A binder for this site on translation initiation factor IF-3 (Terrabacteria group) faces a mixed chemical problem. Where a strand runs into a helix, the target presents isoleucines, prolines and a methionine, bordered by glutamates, an arginine and a histidine. Covering that greasy surface means accommodating polar groups that are costly to take out of water.

Target sequence: MRSPSPRADQRPHQRGPRINEHIRIRHVRLIDENGEQIGITPTPIALEMARERGLDLVEIAPNSQPPVAKILDFGKFRYEQNRRKAENKRRQKAGTVKEVRFGPRTGDHDIQFKIKRLEKFLREGNKVKAWVRMRGRELAHPEVALRVLERVKASLEPHGVIERDITREQDGRVLSIIMAPQGKN

Starting minibinder, 70 residues: SRAEEVLRALREGVASGVVTEKIIEYGYRILRRRPSRGARILREIVKEIPDPEKRRRVREMLEEVIREYQ

The two are predicted to dock like this:
Amino acid sequence: MRSPSPRADQRPHQRGPRINEHIRIRHVRLIDENGEQIGITPTPIALEMARERGLDLVEIAPNSQPPVAKILDFGKFRYEQNRRKAENKRRQKAGTVKEVRFGPRTGDHDIQFKIKRLEKFLREGNKVKAWVRMRGRELAHPEVALRVLERVKASLEPHGVIERDITREQDGRVLSIIMAPQGKN
Amino acid sequence: SRAEEVLRALREGVASGVVTEKIIEYGYRILRRRPSRGARILREIVKEIPDPEKRRRVREMLEEVIREYQ
């Protein structure tokens, strides 16, 4: 519960999403606990639906129009997020992260050369990040960049473990994957 | 039935794209099992009727139906 405060910046630093009655907007795009899209829903009704299920209403995408909210168990969600963060910190203590950039149209020879470098970094005990930046027209065709990273992922799987599978970053302009060395803690 | 008339009026009155058939059916299903909770849901749906005359009429119809469940 937040205390009343002056009219200037009233909000404390928040690290989590808004939940339940803290969701103040009139409508949300509602996703149920099974992942089914219910559609644009008045927030009071979305909250009642979550309460009926013994769950929470969580604003997972506040910047969407309308914001996206999902019915889920927030305690379990937070517990799993904290556990994953702790696991990632343990793995990150093992070494530095070596980054290698790929282009969406990187040629086969250059791809193989860069894959061999990533393999070497993994053998040396480093985590690796492979990434592709898309620009201009390339943003309309992310499958090209995805194809490059899927090939990198497949080639590196014998040599490491996936720490973070292929993910979009920087407003969708970057695809990246992070892998860690095998077998060492 | 009077409940069916209210549900039809809600379907016809709410703005397209804001309250789906699933939400209206949900409200009625809850009214039958938990009348005070269902009433709250259906009252929220009435608020999504943009025409003020239709909204008032449907609200009146809804309140009669709610009284039958209390």

All the complexes here were modeled, so both contacts and binding outcomes are predictions rather than measurements.

At the start, the binder's second helix laid I23 against target I38, T41 and I45, and Y26 against target M49 and E52. Its third helix gathered I41, E44 and I45 around target I45, while salt bridges lined the rim. Both chains have an I45 and an E48, so watch the labels. Mutations always refer to the binder, and each design was compared with the baseline, meaning the best design up to that point.

The first design combined V18->F, in the loop before helix 2, with E44->M and E48->Y in helix 3, and the predicted call was that binding went down. F18 still lay against target H27, and M44 added a contact with target E48. The tyrosine reached target P42 and I45 but gave up the glutamate's salt bridge to target R26 and hydrogen bond to H27. Binder I23, I41 and I45 also lost touch with target I45. Those losses probably outweighed new contacts from binder K22 and R34, and the start remained the baseline.

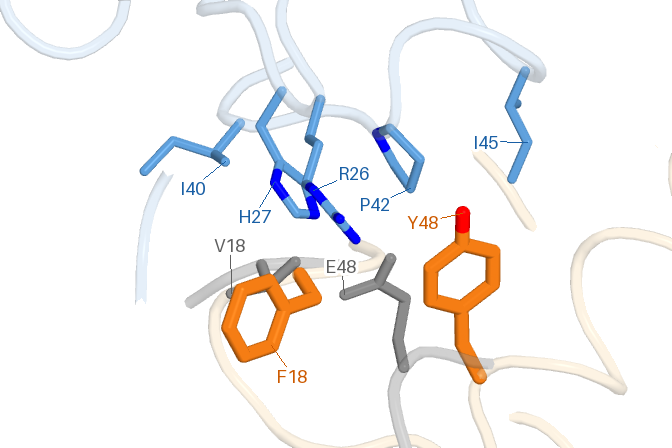
V18->F and E48->Y near target R26, H27, P42 and I45, with old side chains gray, new ones orange and target residues blue. Only one of the repeated predictions is pictured each time, with dashes for its possible hydrogen bonds; the description keeps to bonds found in a majority of the models.

With I23->L in helix 2 and E48->K installed, the design was predicted to be a far inferior binder. It had no reliable bound arrangement, so any explanation rests on the old contacts. Lysine put a positive charge where glutamate had paired with target R26, and leucine reshaped the side chain fitted against target I38, T41 and I45. Either could have done the damage.

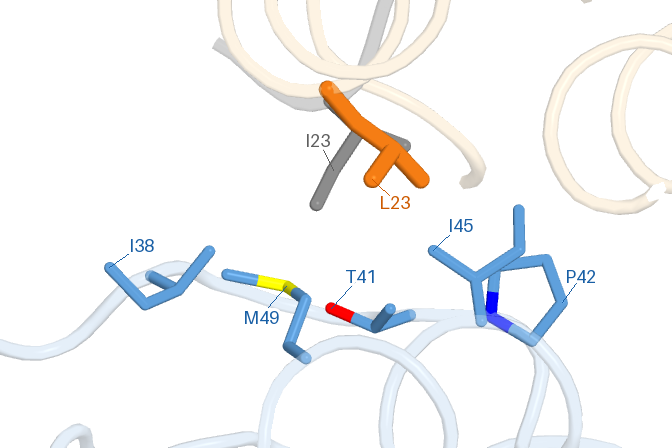
I23->L laid onto the earlier design's pose, beside target I38, T41 and I45.

The computed verdict on I23->T, with A39->G and I41->L in helix 3, was much worse binding. Again the model could not place the binder with confidence. Both isoleucines had touched target I45, so the hydrophobic patch was altered from two sides. A39 had no lasting target contact, but glycine tends to loosen a helix and may have added to the cost.

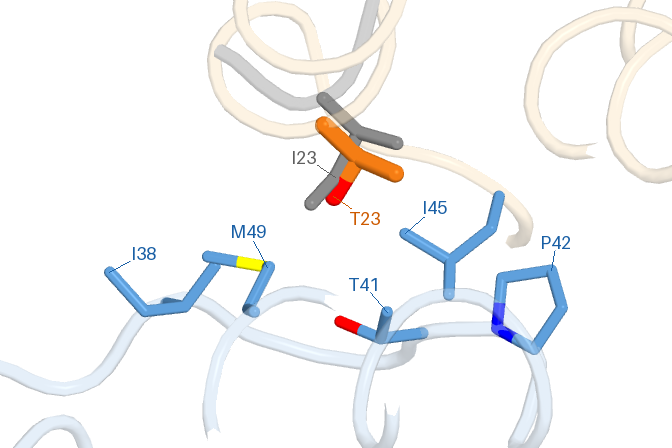
I23->T with target I38, T41, P42, I45 and M49.

Against the baseline, K22->L in helix 2, I41->Y and E48->D were predicted to leave a far poorer binder, with no dependable pose. Leucine could not keep the lysine's salt bridge to target E36. Tyrosine needed more room than the isoleucine resting on target I45 and E48, and aspartate had less reach toward target R26 and H27. Their effects could not be separated.

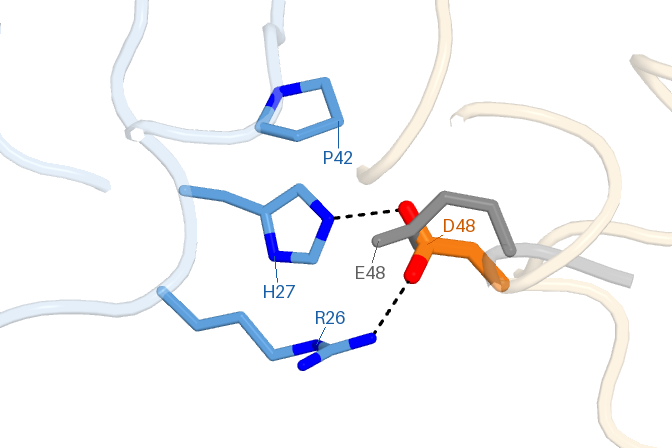
E48->D beside target R26, H27 and P42.

The binder was next changed by T20->A in the loop, I23->T, and V65->A in helix 4. What followed was a predicted gain in binding. T20 had only grazed target I38, whereas A20 settled on target G39 and formed a backbone-to-backbone hydrogen bond with target I40. The smaller side chain plausibly let the loop approach the strand. T23 lost target I38 but kept T41 and I45, adding a hydrogen bond to T41, while position 65 stayed off the interface.

Elsewhere, binder K22 gained target I38, binder V18 eased off target H27, and binder E48 lost its salt bridge to target R26. No single mutation can take the credit, but threonine at 23 was evidently tolerable in this company. All three entered the baseline.

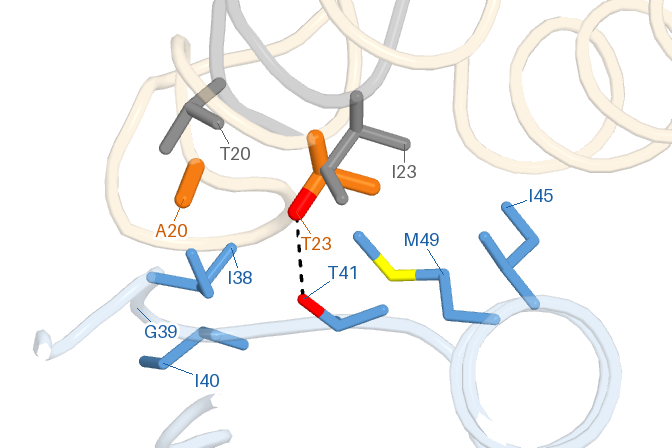
I23->T and T20->A with target I38, G39, I40, T41 and I45.

When G13->L was applied in helix 1, predicted binding went up. Neither residue held a target contact. Binder Y26 picked up target I45 and binder V19 let go of target P42, which hardly explains the gain. Replacing a flexible glycine with a good helix former may have steadied the fold. L13 was carried forward.

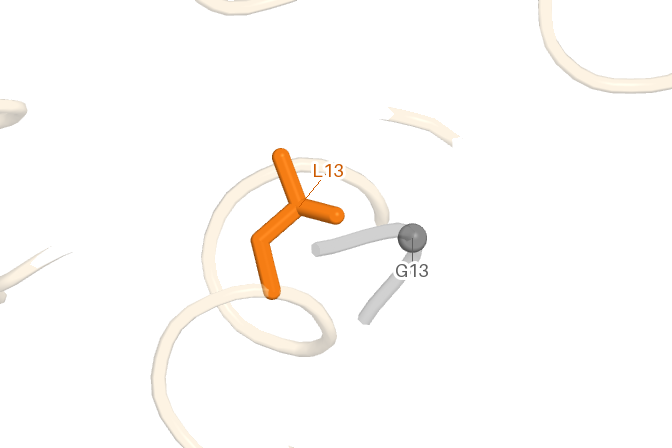
G13->L, with the old binder laid onto the new pose and no target residue close enough to draw.

For T23->V and I30->T, both in helix 2, the predicted call was stronger binding. Valine is about the size of threonine, and it kept the packing on target T41 and I45 without the hydrogen bond. I30 had by then only brushed target E52, and T30 made no lasting contact. Binder V19 regained target P42. These small shifts do not clearly account for the result, but both mutations joined the baseline.

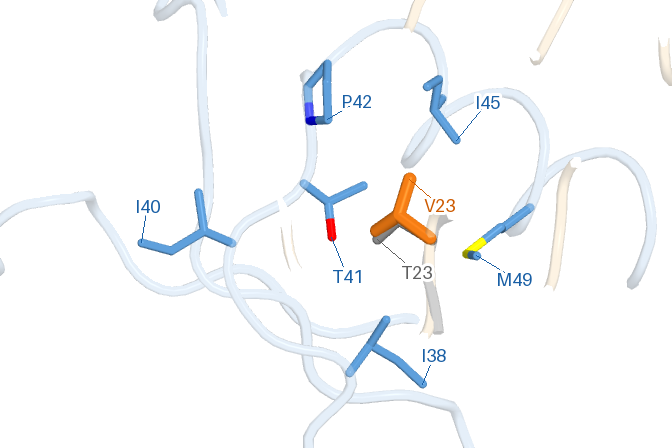
T23->V among target I38, T41, P42 and I45.

With V18->M, V23->T and the helix 3 mutation I45->L installed, the design modeled as a roughly equivalent binder. Methionine skimmed target H27 and I40 as valine had, threonine recovered the hydrogen bond to target T41, and leucine still covered target I45. A hydroxyl must shed water to bond at an interface, which may be why no net gain appeared. The baseline stood.

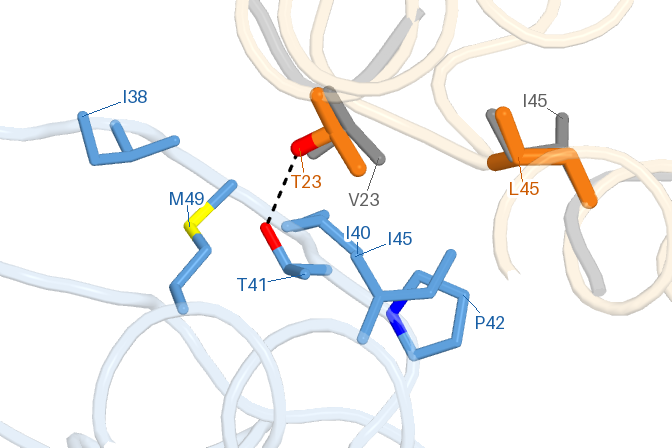
V23->T and I45->L with target T41, P42 and I45.

The computed verdict on E44->I alone was about steady, and it was not kept. Glutamate had rested on target P44 and I45, and isoleucine rested on target P42 and I45. Trading one proline for another apparently offered little, even with a greasier side chain.

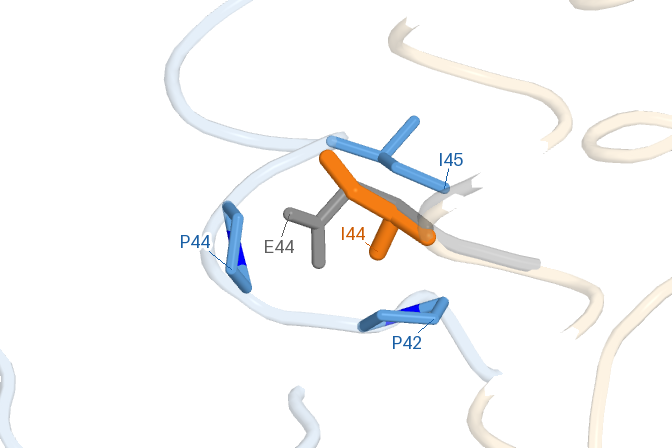
E44->I beside target P42, P44 and I45.

Against the baseline, L7->Y in helix 1, V23->T and E44->I were predicted to leave binding essentially unchanged. Position 7 engaged the target in neither form. The threonine's bond to target T41 and the isoleucine's shift to target P42 both recurred, with no evident benefit.

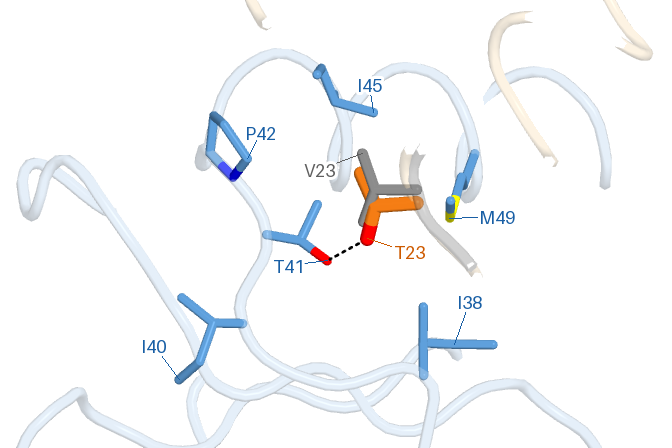
V23->T with target I38, T41, I45 and M49.

Another design carried just V23->T and E44->I, with no appreciable net effect predicted. The same contacts formed with target T41, P42 and I45, so Y7 had probably not been masking a gain.

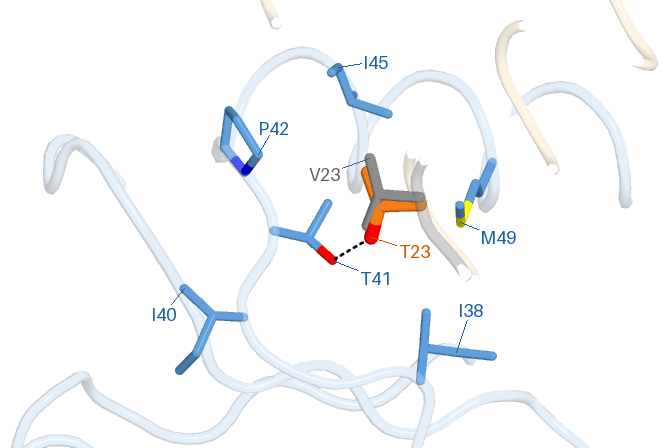
V23->T near target I40, T41, P42 and I45.

When L7->Y, V18->M and E44->I were applied together, expected binding stayed about flat. Y7 remained off the interface, M18 at its fringe, and I44 on target P42 and I45. Binder V19 lost target P42, suggesting that this contact was dispensable here.

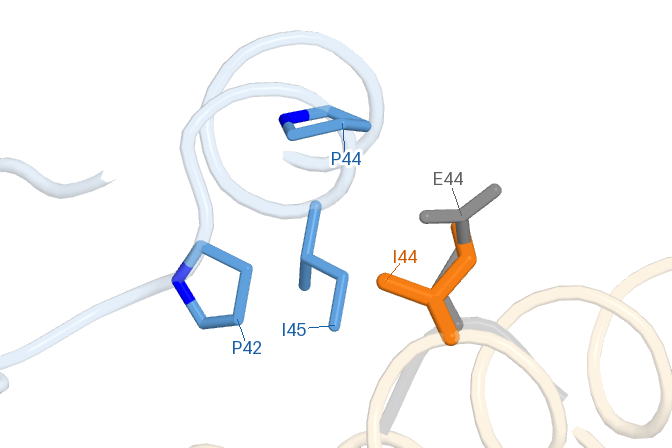
E44->I with target P42, P44 and I45.

For V18->M, E44->I and I45->L, the predicted call was little change. M18 stayed marginal, I44 and L45 touched only target I45, and binder A20 lost its packing on target I40. Keeping target I45 under hydrocarbon may have mattered more than the exact contacts around it.

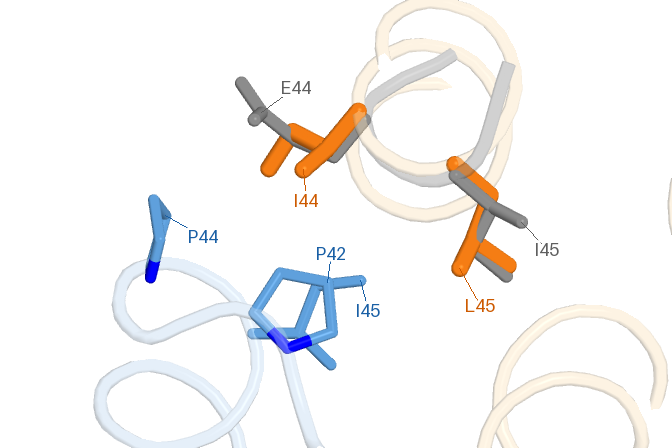
E44->I and I45->L beside target P42, P44 and I45.

With E44->I and the helix 4 mutation I66->V installed, the model gave a comparable binder. I44 again exchanged target P44 for P42. Position 66 had no lasting target contact before or after, consistent with a small trim going unnoticed.

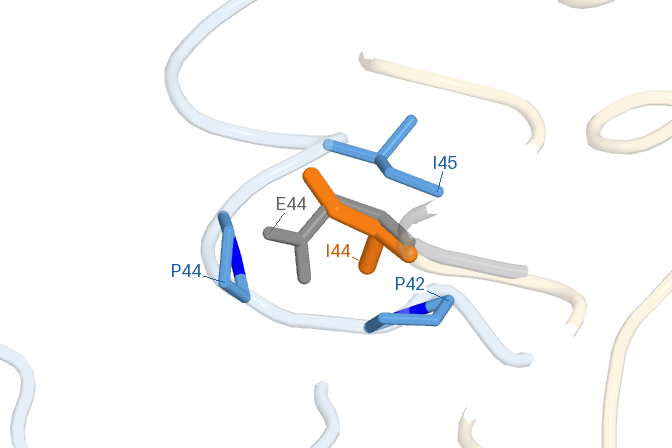
E44->I near target P42, P44 and I45.

The verdict on E44->I with R57->E, also in helix 4, was roughly steady predicted binding. I44 kept only target I45, and the charge reversal fell at a position with no target partner. The baseline was still the design that introduced V23 and T30.

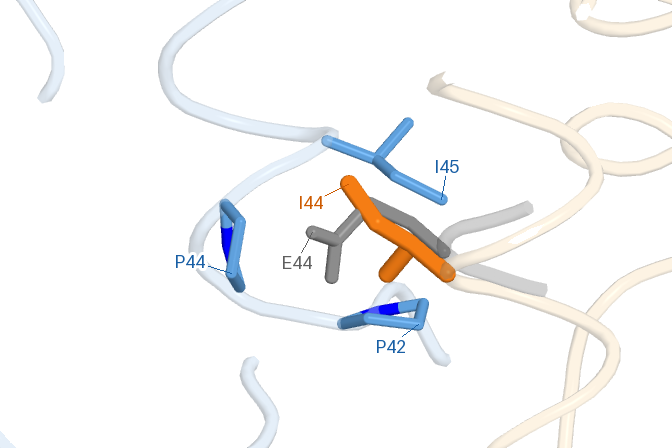
Target P42, P44 and I45 around E44->I.

Against that baseline, I45->Q was predicted to leave a far poorer binder. The isoleucine had pressed on target I45, and with glutamine no trustworthy complex emerged. As a lone mutation, this one is informative. Leucine had been tolerated here, so the likely trouble was a polar amide in a greasy spot with nothing to replace its hydrogen bonds to water.

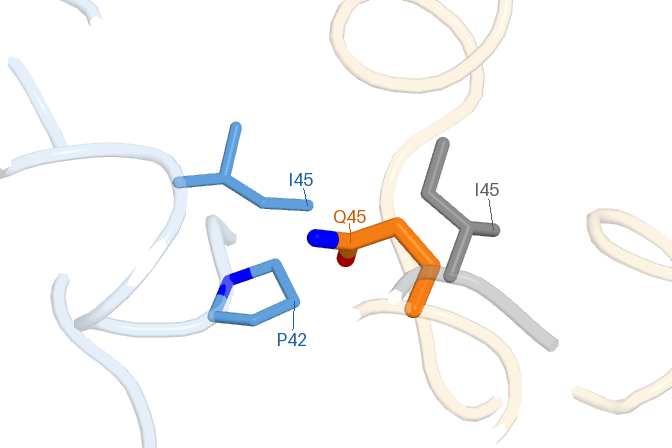
I45->Q laid onto the earlier design's pose, beside target P42 and I45.

The baseline was then changed by A15->R in helix 1 and V18->M, with essentially no effect on computed binding. Like the alanine, R15 found no steady partner, and M18 only skimmed target H27 and I40. Binder V19 again slipped off target P42 at no apparent cost.

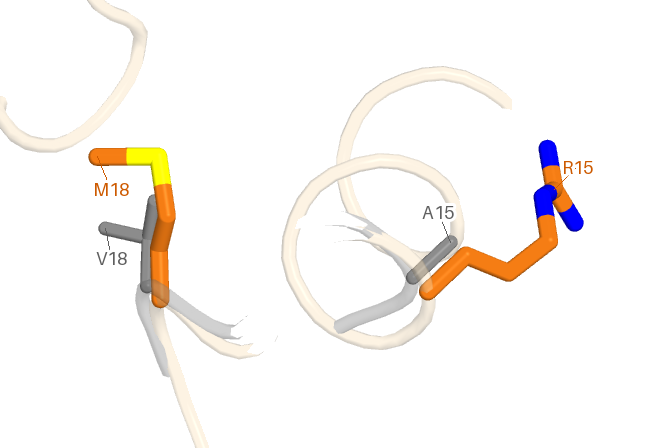
V18->M and A15->R, with no target residue near enough to draw.

When A20->E was applied with R37->H and R40->L in helix 3, predicted binding fell sharply. E20 preserved the packing on target G39 and I40 and the backbone hydrogen bond. Both arginines, however, had formed salt bridges with target E48. Histidine offered packing and a hydrogen bond instead, and leucine lost contact. Losing those charge pairs is the likeliest cause, though a new carboxylate beside the strand may also have hurt.

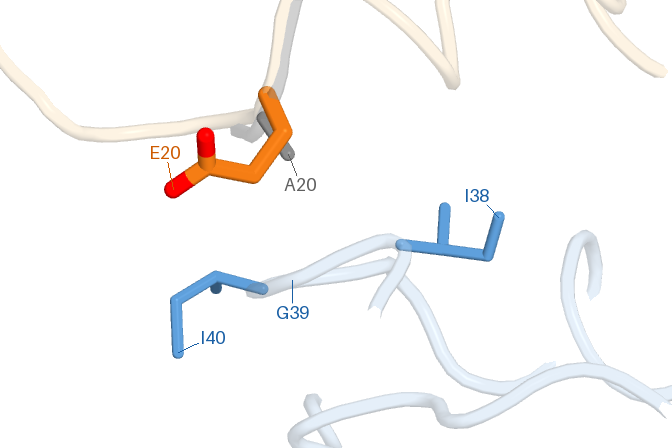
A20->E beside target I38, G39 and I40.

The best design overall carried G13->L, T20->A, I23->V, I30->T and V65->A. It was predicted to bind far better than the start, with a confidently modeled interface.

Final sequence: SRAEEVLRALRELVASGVVAEKVIEYGYRTLRRRPSRGARILREIVKEIPDPEKRRRVREMLEEAIREYQ

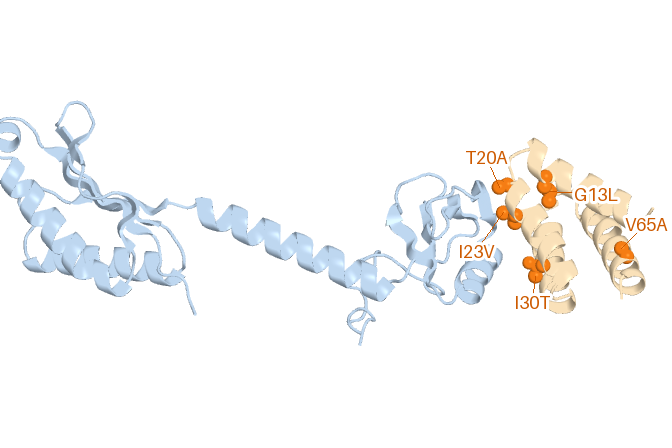
The whole final complex, with the target pale blue, the binder pale orange and side chains that differ from the start as orange spheres.

The predictions favor a binder that surrounds target I45 with nonpolar surface, here from V23, Y26, I41 and I45. Binder position 45 suited isoleucine or leucine, and position 23 a small branched residue, valine or threonine. They also favor a loop lying close along the target strand, with A20 bonded through its backbone to target I40, and leucine over glycine at position 13 in the supporting helix.

At the rim, the favored design paired binder R37 and R40 with target E48, binder K22 with target E36, binder Y26 with target E52, and binder E48 with target H27. Isoleucine at binder position 44 or methionine at 18 bought no predicted gain. The clearest thing to avoid is a polar residue such as glutamine at binder position 45. On the less certain evidence of combined mutations, also avoid removing the positive charges facing the target's glutamates, or replacing binder I41 or E48.